# Side-chain swaps in a nanobody against a Naegleria RRM protein

The target is a Naegleria protein containing an RNA recognition motif (RRM), and the sequence used here may be just one domain of it.

Target sequence: MQNNTSMMKQRLNEEKDKDPEFLKRTICVLELPFVVDEQQVGNFFKKCDGGVKRLEIIRSGALVFSAAFVEFNKQKGKKKAIELSEKVGQEYDVIILSSEDFLEDKIPTRKEASKSAGSKNTTGGPCKNQ

The binder is a nanobody (VHH) of 120 residues.

Starting sequence: QVQLQESGGGLVQAGGSLRLSCAASGSTSRIYLMGWYRQAPGKEREFVAGISRRGKTNYADSVKGRFTISRDNDTVYLQMNSLKPEDTAVYYCAAEPLSDSPSRDGYVYWGQGTQVTVSS

The two are predicted to dock like this:
């Protein structure tokens, strides 16, 4: 069974081969609930510049977490999402990183990602919701 | 390069409790997700619970409120309370590494399983 990070790498590389600018507008979201849908994930980023062009949820893996990549219409939207990544990640209990960092295996560890011990339910909302 | 060893299975009466453990050894610094599956006779293997490196948990609906997964470094635990006969199964530990190694990575490691039998 292929795990989520392996499947995500495959999908990102396939999209990069179609559009060399794809990664410049794209982020990754890890540790999503398995039952999450595209509308819920999109709501994390609704207020990011130019909005979300599309996203894809990756449900591969044995342990029933989802991952996603999110492509913004504009590079500015991606940059805003990365600027807010710790705040949004804490609010929705997910990990957000650039697609480039993900492909270079620069996934935040527990020591880098965790500032609070609490868990939060994933809720709909704009990119800056607290 | 990751070995998983389960322990803690056994026979218990309905309403009782058991605590399963799974210790990972080998190249464990790369383990991202850990968790449990189970397989009852004549049924497909099904997800029970998972836990991320940050401690985020996920549960099958059938065990929510009764089972609690926890993690201490590379050891994962499953506290099973209010056990029912339908919880009878072989319980398998699973681990998902980060997929940053070449070619072979991206697969899930499995333990050999531990039997849990819940009698009425």
């Amino acid at each position: 069974m292929q795990n989520n990070t392996s499947m995500m790498k495959q999908r990102l590389n396939e999209e990069k081969d179609k559009d060399p600018e794809f990664l410049k507008r794209t982020i990754c979201v890890l540790e999503l609930p398995f039952v999450v849908d595209e509308q819920q994930v999109g709501n994390f980023f609704k207020k990011c510049d130019g909005g979300v062009k599309r996203l894809e949820i990756i449900r591969s893996g044995a342990l029933v977490f989802s991952a996603a990549f999110v492509e913004f219409n504009k590079q500015k939207g991606k940059k805003k999402a990365i600027e807010l990544s710790e705040k949004v990640g804490q609010e929705y209990d997910v990990i957000i990183l650039s697609s480039e960092d993900f492909l270079e295996d620069k996934i935040p560890t527990r020591k880098e990602a965790s500032k609070s011990a609490g868990s939060k339910n994933t809720t709909g909302g704009p990119c800056k919701n607290q | 390069q990751v070995q998983l060893q389960e322990s803690g299975g056994g026979l218990v009466q309905a309403g009782g409790s058991l605590r399963l453990s799974c210790a990972a050894s080998g190249s464990t610094s790369r383990i991202y997700l850990m968790g449990w599956y189970r397989q009852a006779p004549g049924k497909e293997r099904e997800f029970v619970a998972g836990i991320s490196r940050r401690g985020k948990t996920n549960y099958a609906d059938s065990v929510k409120g009764r089972f609690t997964i926890s993690r201490d470094n590379d050891t994962v635990y499953l506290q099973m309370n209010s056990l029912k006969p339908e919880d009878t199964a072989v319980y398998y530990c699973a681990a998902e590494p980060l997929s940053d190694s070449p070619s072979r990575d991206g697969y899930v490691y499995w333990g050999q399983g531990t039997q849990v039998t819940v009698s009425s």

The site on the target has three main parts: a hydrophobic loop from Ala62 to Phe65, an acidic patch formed by Glu31 and Asp93, and the N-terminal stretch with its helix. In the starting design, nanobody CDR1, CDR3 and framework residues gather around the hydrophobic loop, CDR2 faces the acidic patch, and CDR3 also runs along the N-terminal stretch.

All structures and binding effects described here are computed predictions, not measurements. Each variant is made from the running best and compared with it.

1. R54Y, in CDR2, makes the nanobody less likely to bind, by the model. Arg54 forms salt bridges with target Glu31 and Asp93, hydrogen-bonds to the Asp93 backbone and rests against Ile95. The tyrosine variant cannot be placed reliably on the target, so its contacts are unknown, but losing a positive charge beside two carboxylates is a plausible cost. Arg54 stays.

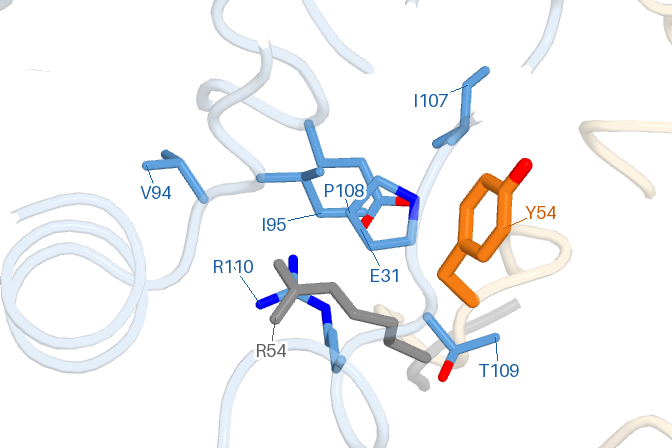
R54Y near target Glu31, Ile95 and Arg110, with the old side chain in gray, the new one in orange and target residues in blue. The close-ups each come from a single predicted structure, whose polar contacts are dashed; the text goes by what most predictions agree on, which may be fewer bonds.

2. With S99G, in CDR3, the model finds binding more likely. Ser99 touches target Ser6 and uses its hydroxyl to bond with Thr5 and the Ser6 backbone. Glycine gives up these contacts but keeps the main-chain hydrogen bonds to target Thr5 and Lys9. The contacts do not explain the gain, though a more flexible backbone may help. This variant becomes the running best.

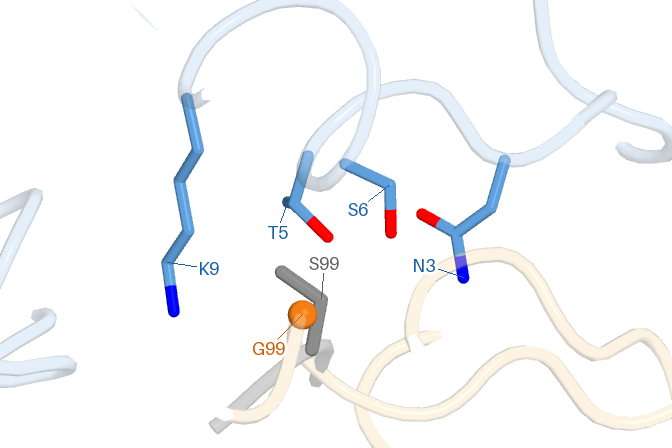
S99G beside target Asn3, Thr5, Ser6 and Lys9.

3. The CDR2 swap K56F leaves the design far less likely to bind in the prediction. Lys56 forms a salt bridge with target Asp93, donates hydrogen bonds to the backbones of Glu31 and Asp93, and lies against Phe65. A phenyl ring offers neither charge nor a donor, which probably explains why no dependable bound arrangement emerges. Lysine is retained.

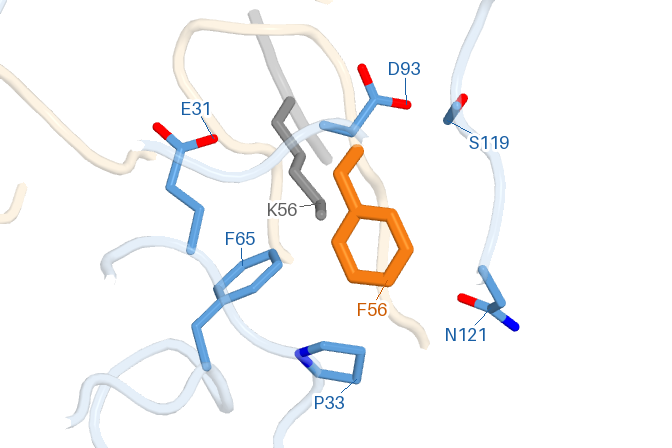
K56F with target Glu31, Pro33, Phe65 and Asp93.

4. E96I, in CDR3, lowers the modelled likelihood of binding. Glu96 lies against target Gly61 and Leu63 and hydrogen-bonds to the backbone at Ala62 and Leu63. Isoleucine contacts only Asn3, and binder Tyr32 loses its hold on target Glu31. Even a hydrophobic loop has a polar backbone, and this one appears to favor a partner that can bond to it. The swap is dropped.

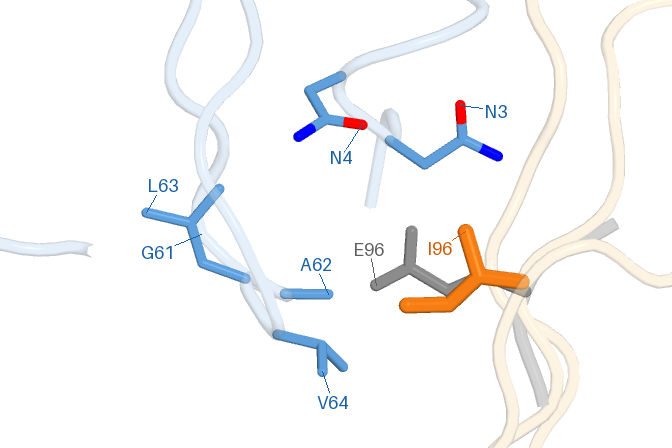
E96I with target Asn3 and the loop from Gly61 to Val64.

5. A variant carrying V108W, late in CDR3, is predicted to be less likely to bind. Val108 sits against target Ala62, whereas tryptophan only grazes Met1, Asn3 and Leu63. Binder Tyr37 also loses its packing against Ala62, suggesting that the large ring disturbs the fit around the loop. The running best is unchanged.

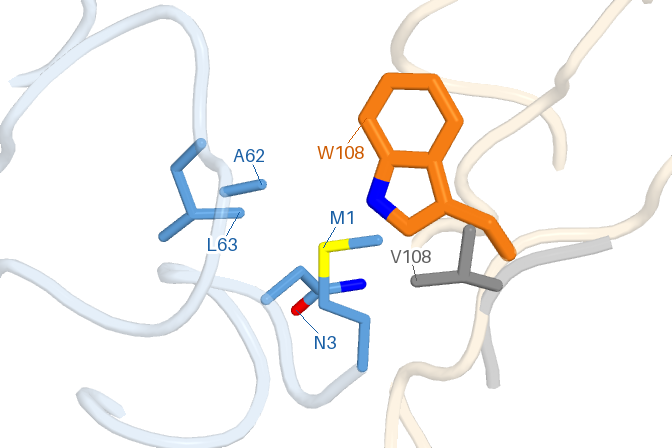
V108W among target Met1, Asn3, Ala62 and Leu63.

6. R30A/D105N alters CDR1 and CDR3 together, and by the model binding becomes far less likely. Binder Arg30 forms a salt bridge with target Asp105, although it also lies near the like-charged Lys9. The binder's own Asp105 only brushes target Ser6. The variant has no trustworthy placement on the target. The missing salt bridge is a reasonable suspect, but the two swaps cannot be judged separately, and neither is kept.

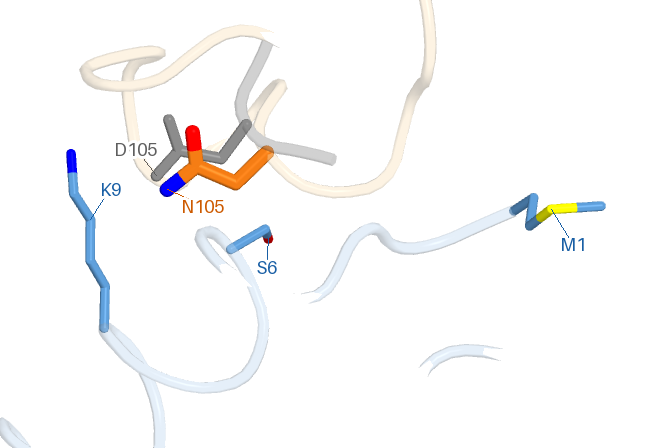
The binder's D105N swap near target Met1, Ser6 and Lys9.

7. The model rates G35Y/P97N, another CDR1 and CDR3 pair, less likely to bind. Gly35 scarcely reaches target Leu63, while tyrosine packs against Ala62 and Val64. However, Asn97 lacks the backbone hydrogen bond that Pro97 makes to target Asn3, and binder Phe47 loses contact with Leu63. The new packing may come at the expense of the existing fit, though either swap could be responsible. Both are discarded.

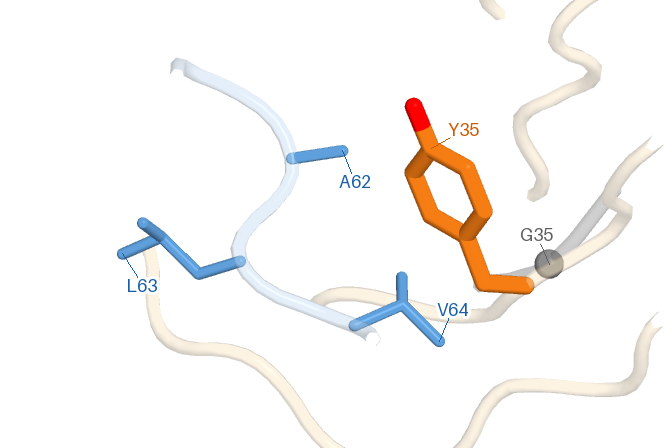
G35Y beside target Ala62, Leu63 and Val64.

8. P102S, in CDR3, gives a design that is computed to be more likely to bind. Neither proline nor serine has a persistent contact with the target here, so the contacts offer no explanation. Removing the proline ring may let the loop settle differently. Ser102 joins Gly99 in the running best.

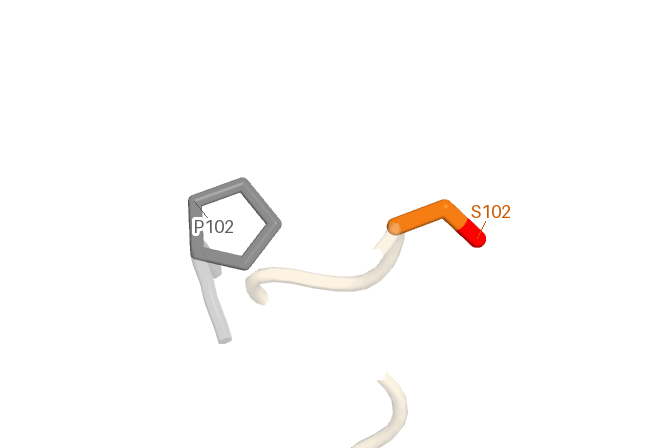
P102S, with the old binder laid onto the new pose and no target residue close enough to draw.

9. After the CDR1 swap L33H, predicted binding is far less likely. Leu33 nestles against target Leu63 and Phe65. Histidine touches both and adds Glu31, but binder Tyr32 loses its packing against Glu31, and binder Glu96 its bond to the Ala62 backbone. A polar imidazole probably suits this hydrophobic surface poorly, even though it reaches the same residues. Histidine is not adopted.

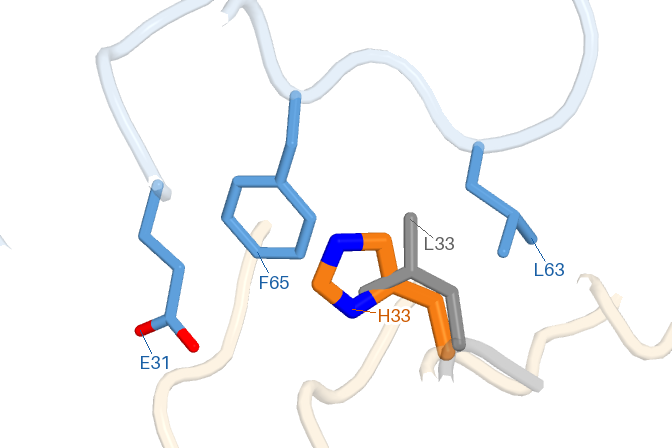
L33H with target Glu31, Leu63 and Phe65.

10. V108L is far less likely to bind, according to the model. In the running best, Val108 contacts target Met1, Asn3 and Ala62. Leucine keeps only Ala62, and binder Glu96 loses its contact with Gly61 and its bond to the Ala62 backbone. Both leucine and tryptophan are longer than valine and lack its branch at the beta carbon, so this position may need a compact shape. The swap is set aside.

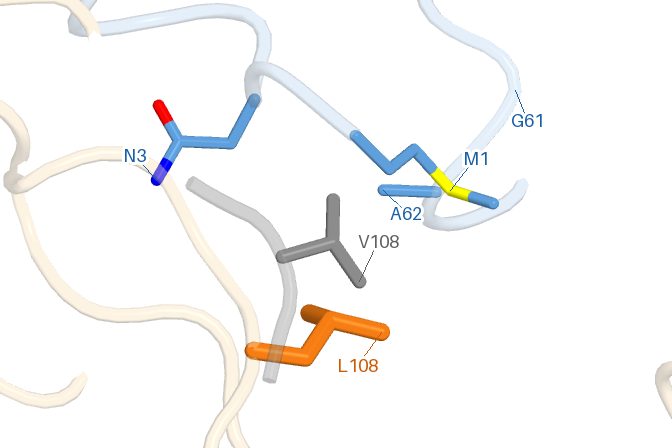
V108L with target Met1, Asn3, Gly61 and Ala62.

11. V108T, at the same position, raises the computed likelihood of binding. Of valine's packing partners, threonine retains only target Ala62, but neighboring residues gain contacts: the backbone of binder Asp105 bonds to target Asn3, and binder Tyr107 meets Gln2. Threonine preserves the small, beta-branched shape while adding a hydroxyl, which may suit the polar surroundings of the target's N-terminus. It is carried forward.

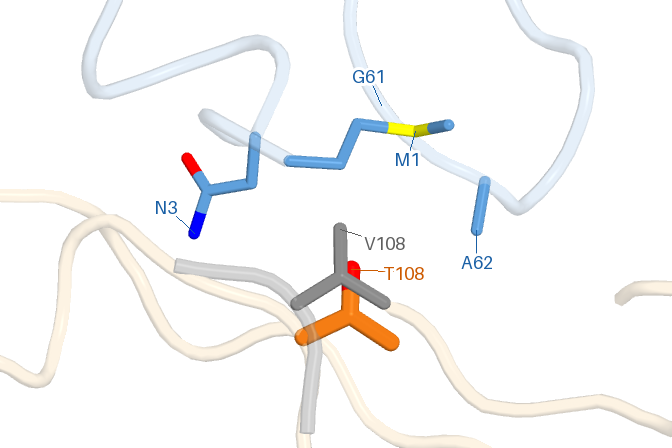
V108T with target Met1, Asn3, Gly61 and Ala62.

12. With K56R, the nanobody is less likely to bind, by the model. Arginine keeps lysine's salt bridge to target Asp93 and its backbone hydrogen bonds, and adds packing against Glu31 and Pro33. These contacts do not account for the decline. Charge alone seems insufficient, and the smaller ammonium group may simply fit better. Lys56 remains.

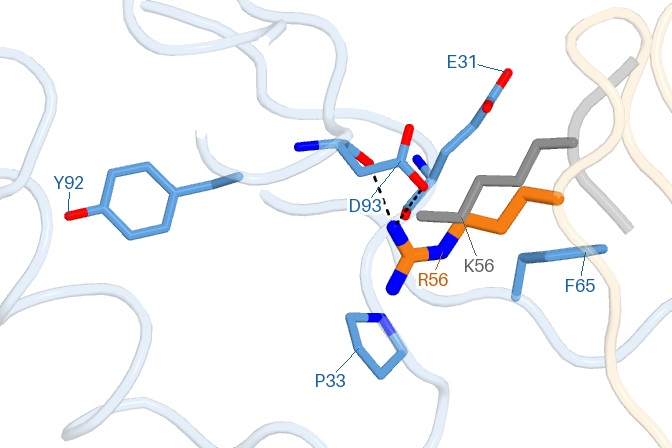
K56R near target Glu31, Pro33, Phe65 and Asp93.

13. The CDR2 pair G50D/R54Y is modelled as about as likely to bind as the running best. Gly50 hardly touches target Phe65, whereas aspartate packs against Leu63 and Phe65 and bonds to the Val64 backbone. Tyr54 lacks arginine's salt bridges but lies against target Glu31, Ile95, Ile107 and Thr109. Since R54Y alone is unfavorable in variant 1, Asp50 may be compensating, although the rest of the binder has also changed since then. Neither swap is taken up.

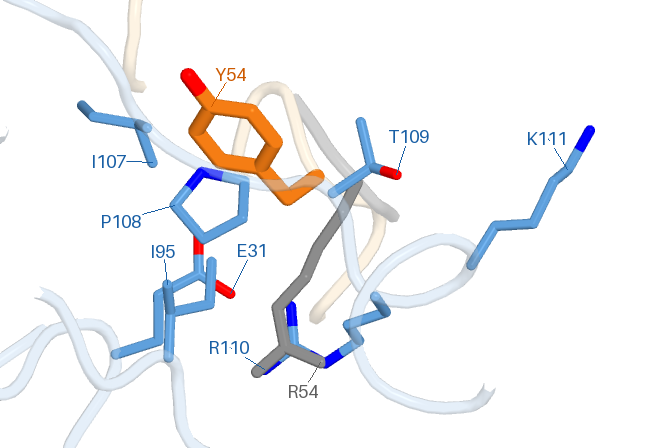
R54Y in the G50D/R54Y variant, with target Glu31, Ile95, Ile107 and Thr109.

14. L33F/S101A, in CDR1 and CDR3, makes binding more likely in the prediction. Phe33 keeps leucine's contacts with target Leu63 and Phe65 and extends to Glu31, as histidine does, but with a nonpolar ring. Ser101 only skims the N-terminal stretch, while Ala101 makes a backbone hydrogen bond to target Ser6. Binder Tyr32 and Arg53 gain contacts with target Ile107, although Gly99 loses its bonds to the helix. Neither swap can be credited alone, and both enter the running best.

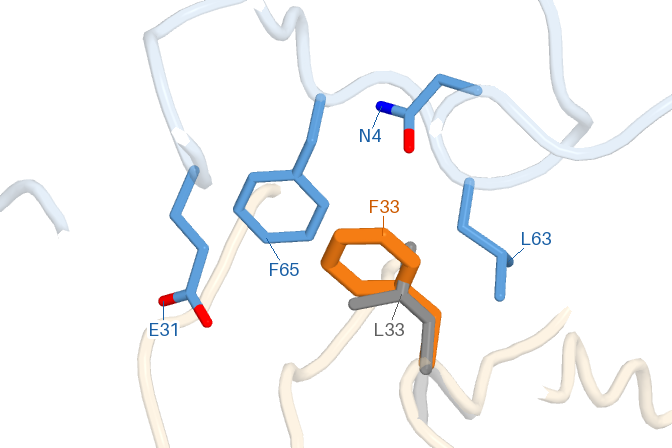
L33F with target Asn4, Glu31, Leu63 and Phe65.

15. The model judges R54L far less likely to bind. Leucine keeps arginine's packing against target Ile95 and Arg110 and adds Thr109, but forfeits the salt bridges to Glu31 and Asp93 and the bond to the Asp93 backbone. Binder Arg53 also loses its bond to target Ile107. Together with the tyrosine variants, this suggests that packing at position 54 does not by itself replace the charge. Arg54 is kept.

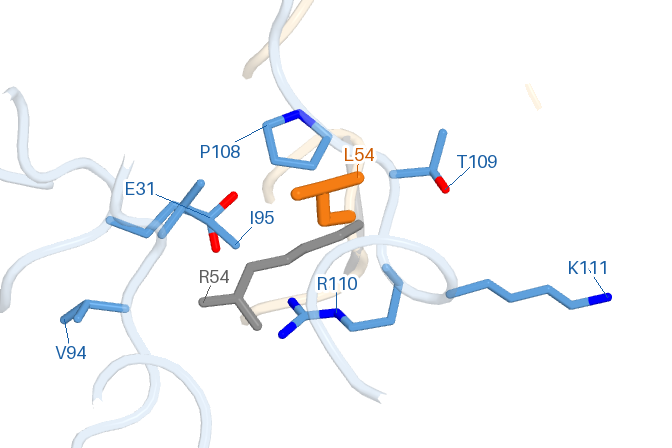
R54L near target Glu31, Ile95, Thr109 and Arg110.

The best design overall is variant 14, which carries L33F/S99G/S101A/P102S/V108T. By the model it is far more likely to bind than the starting nanobody, and its interface is predicted with confidence.

Final sequence: QVQLQESGGGLVQAGGSLRLSCAASGSTSRIYFMGWYRQAPGKEREFVAGISRRGKTNYADSVKGRFTISRDNDTVYLQMNSLKPEDTAVYYCAAEPLGDASSRDGYTYWGQGTQVTVSS

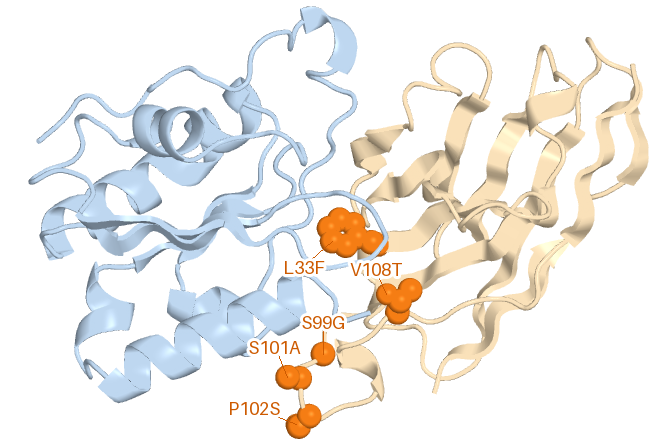
The whole final complex, with the target in pale blue, the binder in pale orange and side chains that differ from the start as orange spheres.

At the target's acidic patch, the predictions favor positively charged hydrogen-bond donors, specifically binder Arg54 and Lys56. At the hydrophobic loop, they favor a nonpolar side chain at binder position 33, phenylalanine in the best design, with Glu96 bonding to the loop's backbone. Framework Tyr37, Phe47 and Trp110 also line this loop, though no variant tests them. Near the target's N-terminal stretch, the preferred CDR3 has small residues at 99 and 102 and a compact, beta-branched one at 108. In the final complex, Thr108 touches target Ala62 and hydrogen-bonds to the Met1 backbone.

The predictions argue against uncharged swaps made alone at binder positions 54 or 56, arginine at 56, histidine at 33, isoleucine at 96 and longer side chains at 108. They also disfavor R30A/D105N and G35Y/P97N as pairs. On this target, they tend to reward matched charge, polarity and shape over added bulk.